Minibinder variants against a TusE/DsrC/DsvC family sulfur relay protein

The target is a sulfur relay protein of the TusE/DsrC/DsvC family, from Betaproteobacteria.

Target sequence: MSYTINGVEKEVDDYGYLLEPDFSEEAVQVIADACGITLTEQHRKVVDYLRTKFKEDGHTPNMRNLIKGLQEEGDLPEADSALLFDLFPDGGAAKQGCKVAGLPQPKGKGGY

Starting minibinder sequence: SLRRELERLAAEVAAFRGVDVAALDAYVREMERLEPDERTMDEIADLLYDRMLEARRRGPSPGAERIARESMGEAVRIAERGAAARQ

Co-folded model of the target and the binder:
């Protein structure tokens, strides 16, 4: 029902996404732990890119555009579908990556 | 390039079943003929990545070959609808 982030209770929806974005580093760690993910530098690059796109556009890219964006702008030139599914196995980087990034559910974005 | 992207998407789905070369080649030729635009490519990619995610969760299975072939057929139908809408 909620995460404790920086000493504050943050509400989540039924699927574990924060109702309001939280761009803190602790949000990433708390939610990654809840998902059973051990964060690596590659995870953080995906999270950082998703946060940047959310701040710029108000939504996040689908898997195709996420791969392209990570390669071209996100400092992850080795990004491909296999890597992104390995990093975020419960729904892929376009979905679970947003959850770990502390972003709201991406429904209605990129044709989930 | 468009051809490279199409080959990659189809190959990723095919990797979970081992779809034969003829089926993959037929898919690529149809997609080249239909020339999907960027919006259509986004829709096709979403389909194929969803099918690949499901295949990864299931692992190898007797029905995976049919699923991979059906996914490529569905991708072609998406491209056909996009082409028809542009006429």
């Amino acid at each position: 029902m909620s995460y404790t982030i920086n000493g504050v209770e943050k509400e989540v929806d039924d699927y574990g996404y924060l109702l309001e974005p939280d761009f803190s580093e602790e949000a990433v760690q708390v939610i990654a732990d809840a998902c059973g993910i051990t964060l690596t530098e590659q995870h953080r690059k995906v999270v950082d890119y998703l946060r940047t796109k959310f701040k710029e556009d108000g939504h996040t890219p689908n898997m195709r555009n996420l791969i392209k964006g990570l390669q071209e702008e996100g400092d992850l030139p080795e990004a491909d579908s296999a890597l992104l599914f390995d990093l975020f196995p419960d729904g892929g980087a376009a979905k679970q990556g947003c959850k770990v990034a502390g972003l709201p559910q991406p429904k209605g974005k990129g044709g989930y | 390039s468009l051809r490279r992207e199409l080959e990659r998407l189809a190959a990723e789905v095919a990797a979970f079943r081992g779809v034969d070369v003829a089926a993959l080649d037929a898919y690529v030729r149809e997609m080249e003929r239909l020339e999907p635009d960027e919006r259509t490519m986004d829709e096709i990619a979403d389909l194929l990545y969803d099918r690949m995610l499901e295949a990864r969760r299931r692992g190898p299975s007797p029905g995976a070959e049919r699923i991979a072939r059906e996914s490529m057929g569905e991708a072609v139908r998406i491209a056909e609808r996009g082409a028809a809408a542009r006429q």

All structures and binding outcomes here are computed predictions, and none comes from an experiment.

1. Q: In helix 3 of the starting binder, the first parent, Asp42 forms a salt bridge with target Arg64, and Tyr49 rests against target Met63, Arg64, Ile67, Ser81 and Phe85. How would you describe the impact of Asp42Gln/Tyr49Phe on binding? A: Strongly negative, by prediction. The variant cannot be placed reliably on the target. The longer glutamine or the missing tyrosine hydroxyl could be responsible, but this round cannot separate them.

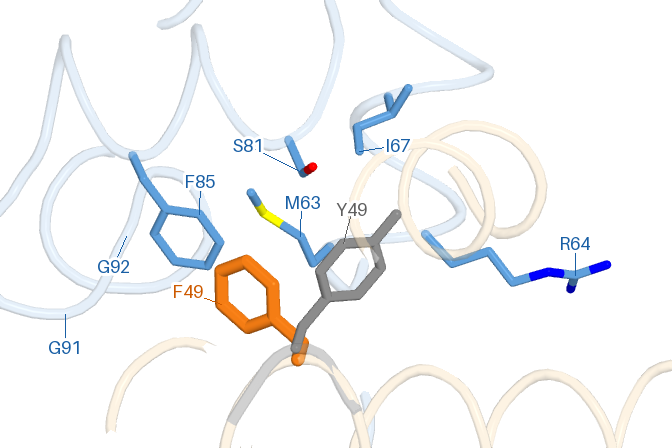
Tyr49Phe laid onto the parent's pose near target Met63, Arg64, Ile67, Ser81 and Phe85, with the old side chain gray, the new one orange and target residues blue. In every panel, a dashed line is a polar contact in that particular model; the text counts only contacts that most of the models share.

2. Q: Binder Glu5, in helix 1, lies against target Arg64 and pairs with its charge, while Leu53, in helix 3, touches target Phe85 and Gly91. Is binding better after Glu5Tyr/Leu53Ala, or not? A: Not. It is predicted to be much worse. No dependable binding arrangement emerges, perhaps because a charge pair and a nonpolar contact are removed together.

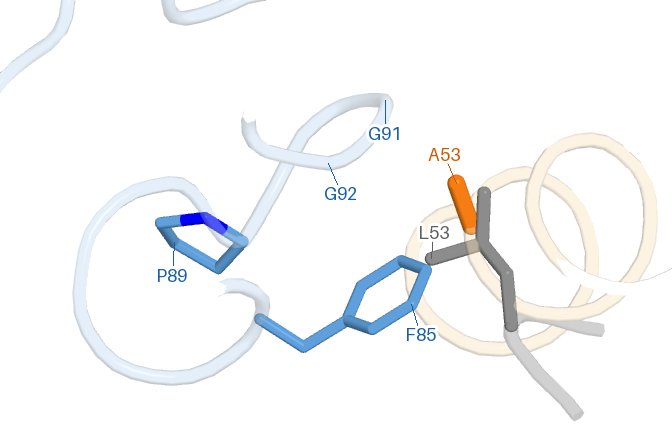
Leu53Ala beside target Phe85, Pro89, Gly91 and Gly92.

3. Q: Binder Glu5 pairs with target Arg64, and Asp46, in helix 3, hydrogen-bonds to target Asn62. What is the net effect on binding when the parent becomes the Glu5Leu/Asp46Asn variant? A: A large predicted loss. The binder's position becomes uncertain. Leucine cannot form a salt bridge, and asparagine trades an acceptor oxygen for a donor group, so either could contribute.

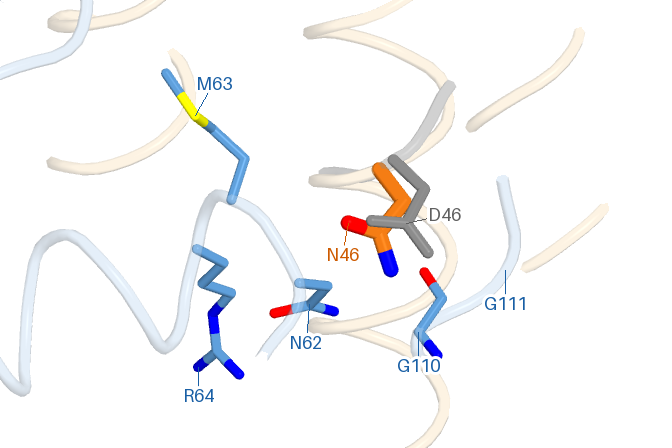
Asp46Asn laid onto the parent's pose near target Asn62, Met63 and Arg64.

4. Q: In binder helix 1, Glu5 meets target Arg64, while Arg17 has no lasting target contact. How would you describe the impact of Glu5Asp/Arg17Glu on binding? A: Strongly positive, by prediction, and this variant becomes the parent. Asp5 forms salt bridges with target Arg64 and Lys68. Binder Phe16 now settles against target Ser81, Ala82 and Phe85, while binder Met52 leaves Phe85. The shorter acid may fit the basic pair better, but the charge reversal at position 17 could help indirectly, so neither earns sole credit.

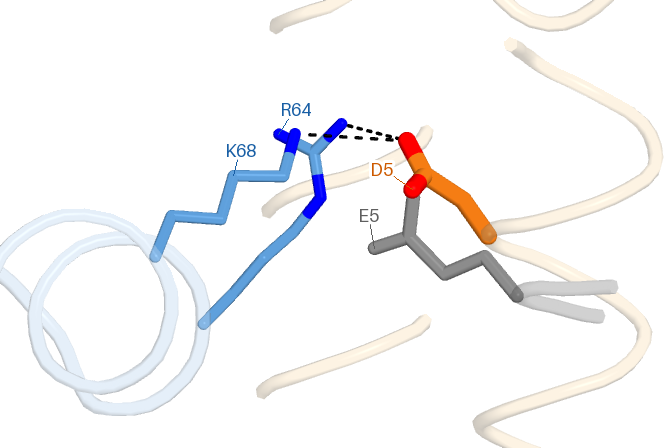
Glu5Asp with target Arg64 and Lys68.

5. Q: Binder Asp5 pairs with target Arg64 and Lys68, and Glu38, in helix 3, also forms a salt bridge with Arg64. Is binding better after Asp5Asn/Glu38Tyr, or not? A: Not. Computed binding is far worse. The complex has no trustworthy geometry. Both replacements remove negative charge facing Arg64, which plausibly weakens attraction to this basic patch.

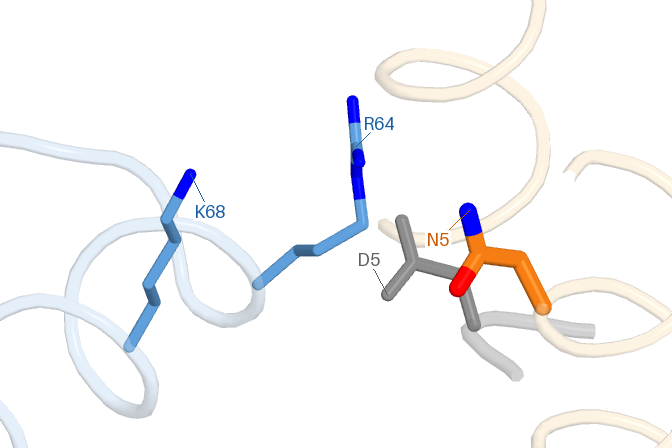
Asp5Asn with target Arg64 and Lys68.

6. Q: Binder Glu12, in helix 1, hydrogen-bonds to the side chain and backbone of target Ser81, while Met41, in helix 3, only grazes target Arg64. What is the net effect of Glu12Asn/Met41Asp on binding? A: A large net loss is predicted. The variant finds no clear position. Asparagine may fall short of Ser81, and aspartate, a poorer helix former than methionine, may unsettle helix 3.

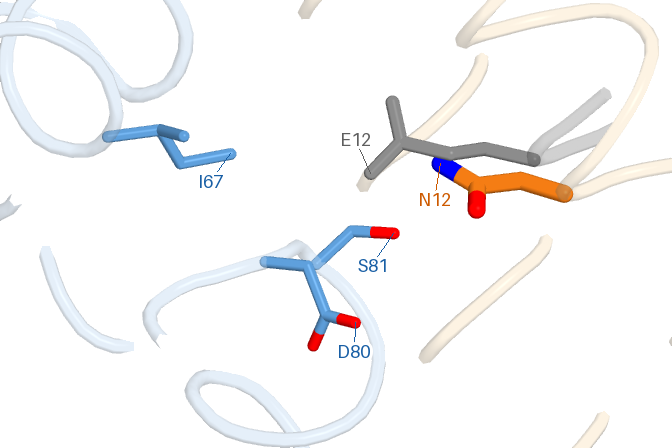
Glu12Asn overlaid on the parent's pose beside target Ile67, Asp80 and Ser81.

7. Q: Binder Asp46 now only brushes target Asn62. Arg56, in helix 3, lies against target Phe85 and Asp86, hydrogen-bonding to the former's backbone and forming a salt bridge with the latter. How would you describe the impact of Asp46Asn/Arg56Trp on binding? A: Very negative, in the prediction. The new contacts cannot be read with confidence. Tryptophan is bulky and cannot pair with the charge of Asp86, a possible cause, though Asp46Asn may contribute.

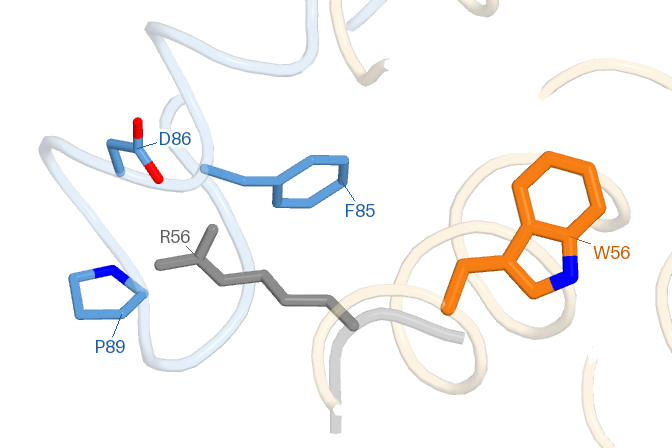
Arg56Trp overlaid on the parent's pose beside target Phe85, Asp86 and Pro89.

8. Q: Binder Asp42 hydrogen-bonds to target Asn62 and Asn65 and pairs with Arg64. Further along helix 3, Asp50 scarcely reaches target Lys95. Is binding better after Asp42His/Asp50Gln, or not? A: Not. It is expected to be much worse. No convincing complex is modelled. A histidine ring may fit poorly among the polar groups around position 42, but the effect of neutralizing Asp50 cannot be separated out.

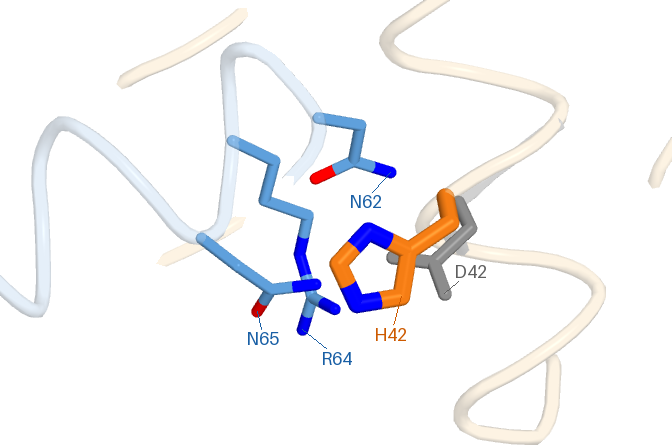
Asp42His laid onto the parent's pose among target Asn62, Arg64 and Asn65.

9. Q: Binder Glu12 hydrogen-bonds to the backbone and side chain of target Ser81. What is the net effect on binding when the parent takes Glu12Val alone? A: A large computed loss. The binder no longer has a well-defined placement. Valine's side chain cannot form hydrogen bonds and is less suited to a helix, so the polar link to Ser81, helix stability or both probably matter.

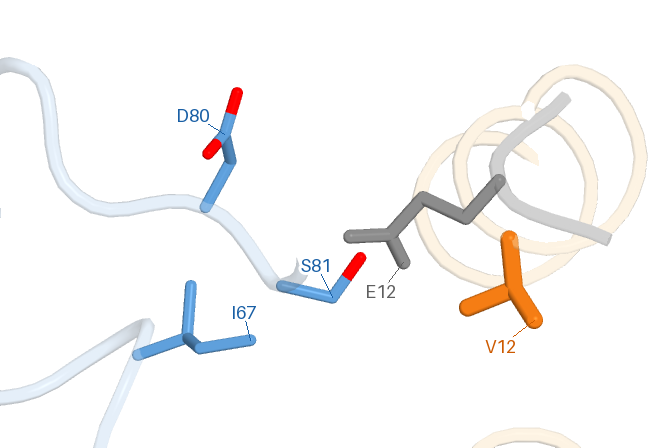
Glu12Val laid onto the parent's pose near target Ile67, Asp80 and Ser81.

10. Q: Binder Asp42 has a salt bridge to target Arg64 and hydrogen bonds to target Asn62 and Asn65. How would you describe the impact of Asp42Asn on binding? A: Positive, by prediction, and the replacement is carried forward. Asn42 keeps the bonds to both asparagines and exchanges the salt bridge for a hydrogen bond to Arg64. An amide of nearly the same size can both donate and accept, which suggests that hydrogen-bond geometry matters more here than charge.

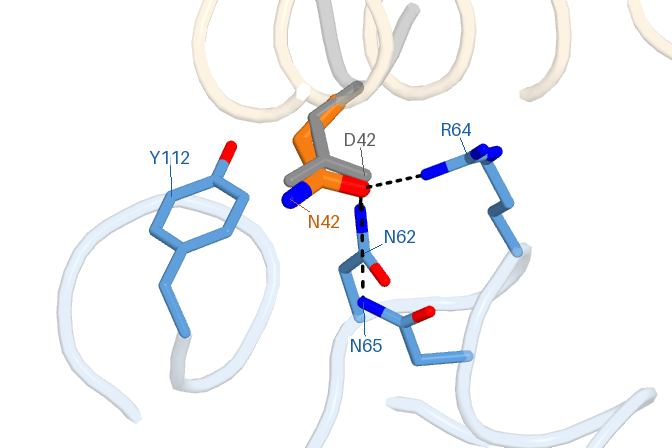
Asp42Asn with target Asn62, Arg64, Asn65 and Tyr112.

11. Q: In the new parent, binder Glu12 still hydrogen-bonds to target Ser81. Is binding better after Glu12Tyr, or not? A: Not. The prediction is far worse. How the variant would sit is unresolved. Tyrosine can form hydrogen bonds, but a hydroxyl on a rigid ring seems a poor substitute for a flexible carboxylate.

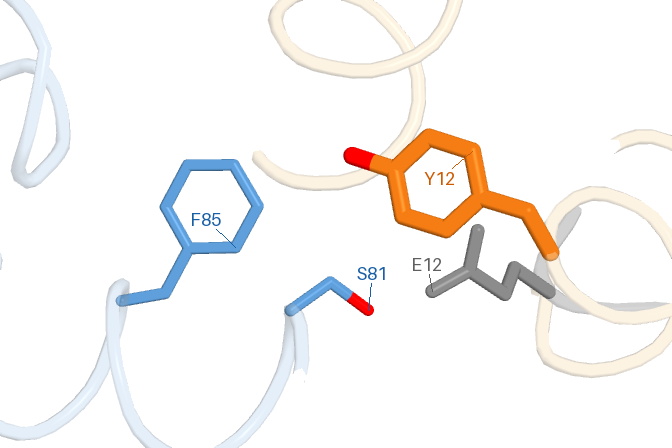
Glu12Tyr overlaid on the parent's pose near target Ser81 and Phe85.

12. Q: In binder helix 3, Glu38 pairs with target Arg64, and Glu43 makes glancing contact with target Tyr112. What is the net effect of Glu38Trp/Glu43Phe on binding? A: A heavy predicted loss. No reliable interface emerges. As in round 5, an aromatic residue displaces the acid at position 38, so the missing salt bridge is a reasonable suspect, although neither round tests it alone.

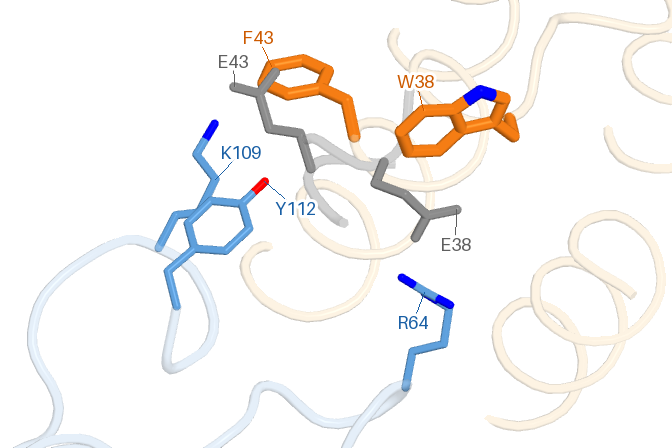
Glu38Trp/Glu43Phe with target Arg64, Lys109 and Tyr112.

13. Q: Binder Phe16, in helix 1, covers target Ser81, Ala82 and Phe85, while Arg56 lies along target Phe85 and Asp86 and pairs with the latter's charge. How would you describe the impact of Phe16Arg/Arg56Val on binding? A: Sharply negative, as computed. The bound arrangement is uncertain. Putting a charge on a largely nonpolar patch and removing the partner of Asp86 could each be costly.

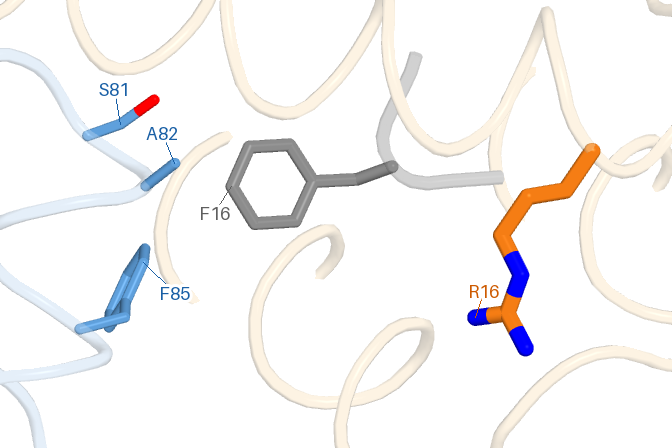
Phe16Arg laid onto the parent's pose beside target Ser81, Ala82 and Phe85.

14. Q: Binder Phe16 sits on the same patch, and Asp46 hydrogen-bonds to target Asn62. Is binding better after Phe16Glu/Asp46Ala, or not? A: Not. Modelled binding is much worse. The variant has no settled position. Glutamate is probably a poor neighbor for the ring of target Phe85, and alanine cannot keep the bond to Asn62; the share of each is unknown.

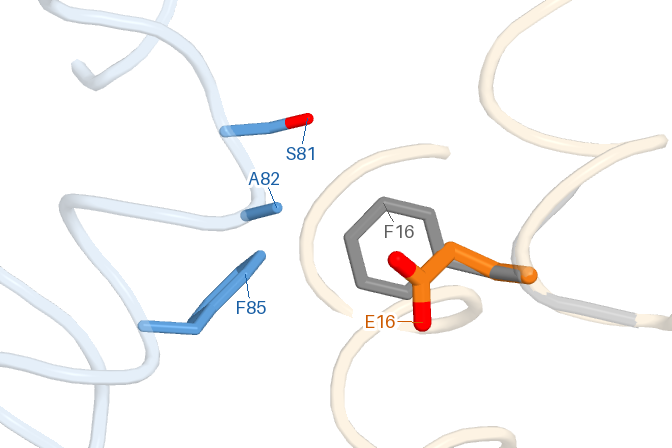
Phe16Glu overlaid on the parent's pose beside target Ser81, Ala82 and Phe85.

15. Q: Binder Asp46 bonds to target Asn62, and Arg56 engages target Phe85 and Asp86. What is the net effect on binding when the parent is altered to Asp46Phe/Arg56His? A: A large net loss is expected. The structure is too uncertain to assign contacts. Phenylalanine offers Asn62 no polar group, and the shorter, mostly neutral histidine is unlikely to preserve the salt bridge to Asp86.

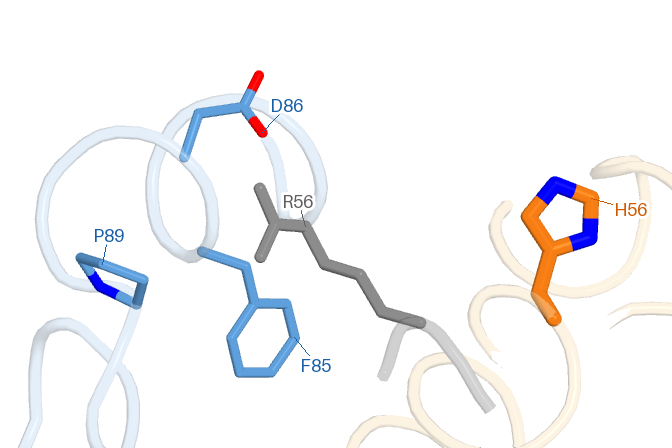
Arg56His laid onto the parent's pose near target Phe85, Asp86 and Pro89.

16. Q: Binder Val13, in helix 1, makes no consistent target contact, while Leu53 touches target Phe85 and Gly91. How would you describe the impact of Val13Leu/Leu53Tyr on binding? A: Positive, by prediction, and both replacements enter the parent. Tyr53 keeps those contacts, reaches target Asp90 and hydrogen-bonds to the Gly91 backbone. A ring with a polar tip seems suited to this junction of helix and loop. Leu13 also stays off the target, though it could help by changing the binder's own packing.

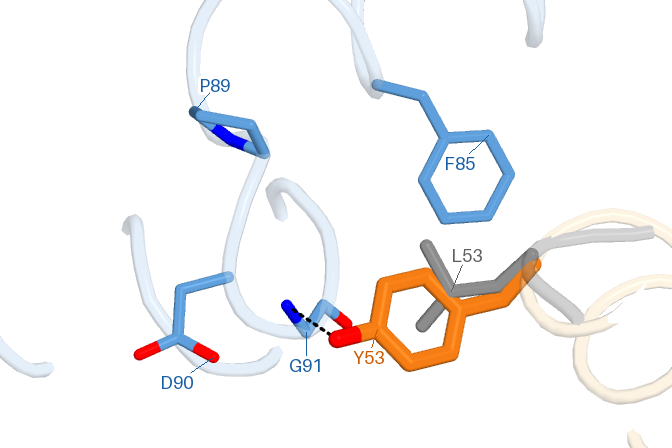
Leu53Tyr with target Phe85, Pro89, Asp90 and Gly91.

17. Q: Binder Phe16 spans target Ser81, Ala82 and Phe85. Is binding better after Phe16Ile, or not? A: Not. It is predicted to be worse. Ile16 touches only Phe85. Binder Met52 and Tyr53 gain contact with target Phe85 and Tyr112, respectively, but binder Asp46 loses its packing against target Lys109, Asp50 its salt bridge to that lysine, and Arg56 its bond to the Phe85 backbone. Being nonpolar is apparently not enough; the breadth of the ring seems to matter.

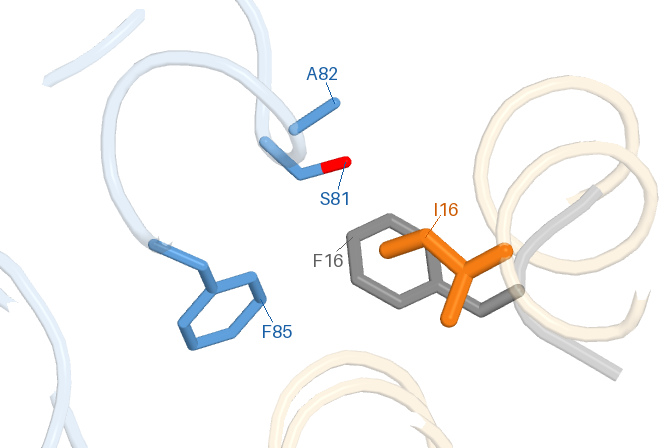
Phe16Ile with target Ser81, Ala82 and Phe85.

18. Q: Binder Asp46 hydrogen-bonds to target Asn62 and leans on target Lys109. What is the net effect of Asp46Gln on binding? A: A large predicted loss. Gln46 stays against Lys109 and bonds to its backbone, but gives up Asn62, while binder Asn42 loses its bond to target Asn65. The longer, neutral side chain probably disturbs a polar network worth more than the new bond.

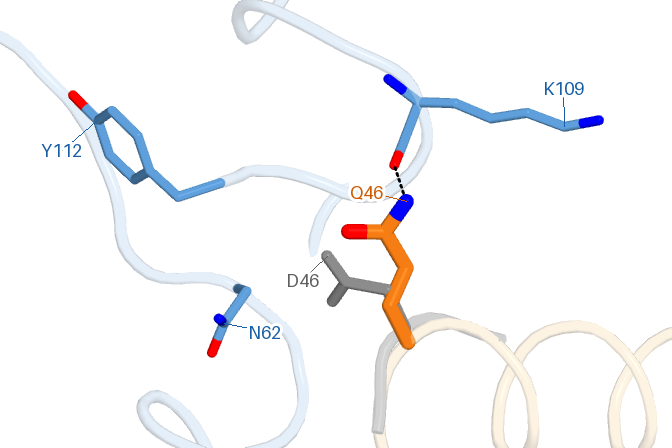
Asp46Gln with target Asn62, Lys109 and Tyr112.

19. Q: Binder Asn42 hydrogen-bonds to target Asn62, Arg64 and Asn65. Binder Arg56 rests on target Phe85, bonds to its backbone and pairs with target Asp86. How would you describe the impact of Asn42Ser/Arg56Tyr on binding? A: Strongly negative, by prediction. Ser42 only skims Asn62 and Arg64. Tyr56 keeps the Phe85 contacts and lies against Asp86, with a hydrogen bond replacing the salt bridge. Binder Met52 gains contact with Phe85, and Glu12 loses its bond to the backbone of target Ser81. Serine's short reach and the lost charge pair may both contribute.

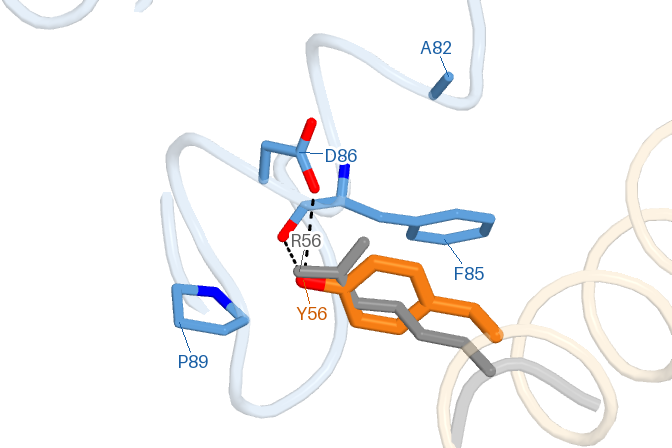
Arg56Tyr with target Ala82, Phe85, Asp86 and Pro89.

The best design overall comes from round 16 and carries Glu5Asp/Val13Leu/Arg17Glu/Asp42Asn/Leu53Tyr. It is predicted to bind far better than the starting design, and its interface is modelled with confidence.

Final sequence: SLRRDLERLAAELAAFEGVDVAALDAYVREMERLEPDERTMNEIADLLYDRMYEARRRGPSPGAERIARESMGEAVRIAERGAAARQ

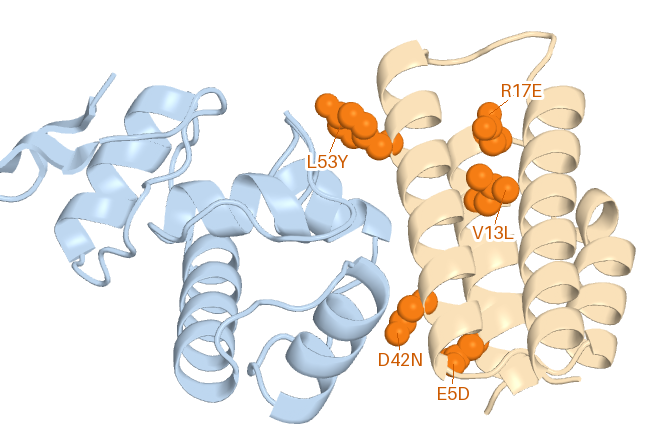
The whole final complex, with the target pale blue, the binder pale orange and side chains that differ from the start as orange spheres.

Around target Asn62, Arg64, Asn65 and Lys68, the predictions favor acids and closely sized polar groups. Binder Asp5 and Glu38 supply salt bridges, while Met41 and Ala45 lie against Arg64. Asparagine is preferred to aspartate at position 42, and aspartate to glutamine at 46. Nearby, binder Asp50 pairs with target Lys109.

From target Ser81 to Gly91, the predictions favor aromatic rings alongside long, charged side chains: binder Phe16 over Ser81, Ala82 and Phe85, Tyr53 at the Gly91 loop, Glu12 bonded to Ser81, and Arg56 paired with Asp86. Binder Tyr49 links the two regions by touching target Met63, Arg64, Ile67 and Ser81.

The clearest choices to avoid, each predicted to weaken binding on its own, are valine or tyrosine at binder position 12, isoleucine at 16 and glutamine at 46. With less certainty, because these replacements come in pairs, the predictions also disfavor removing the acids at 5 and 38, placing a charge at 16, using glutamine, histidine or serine at 42, and replacing Arg56.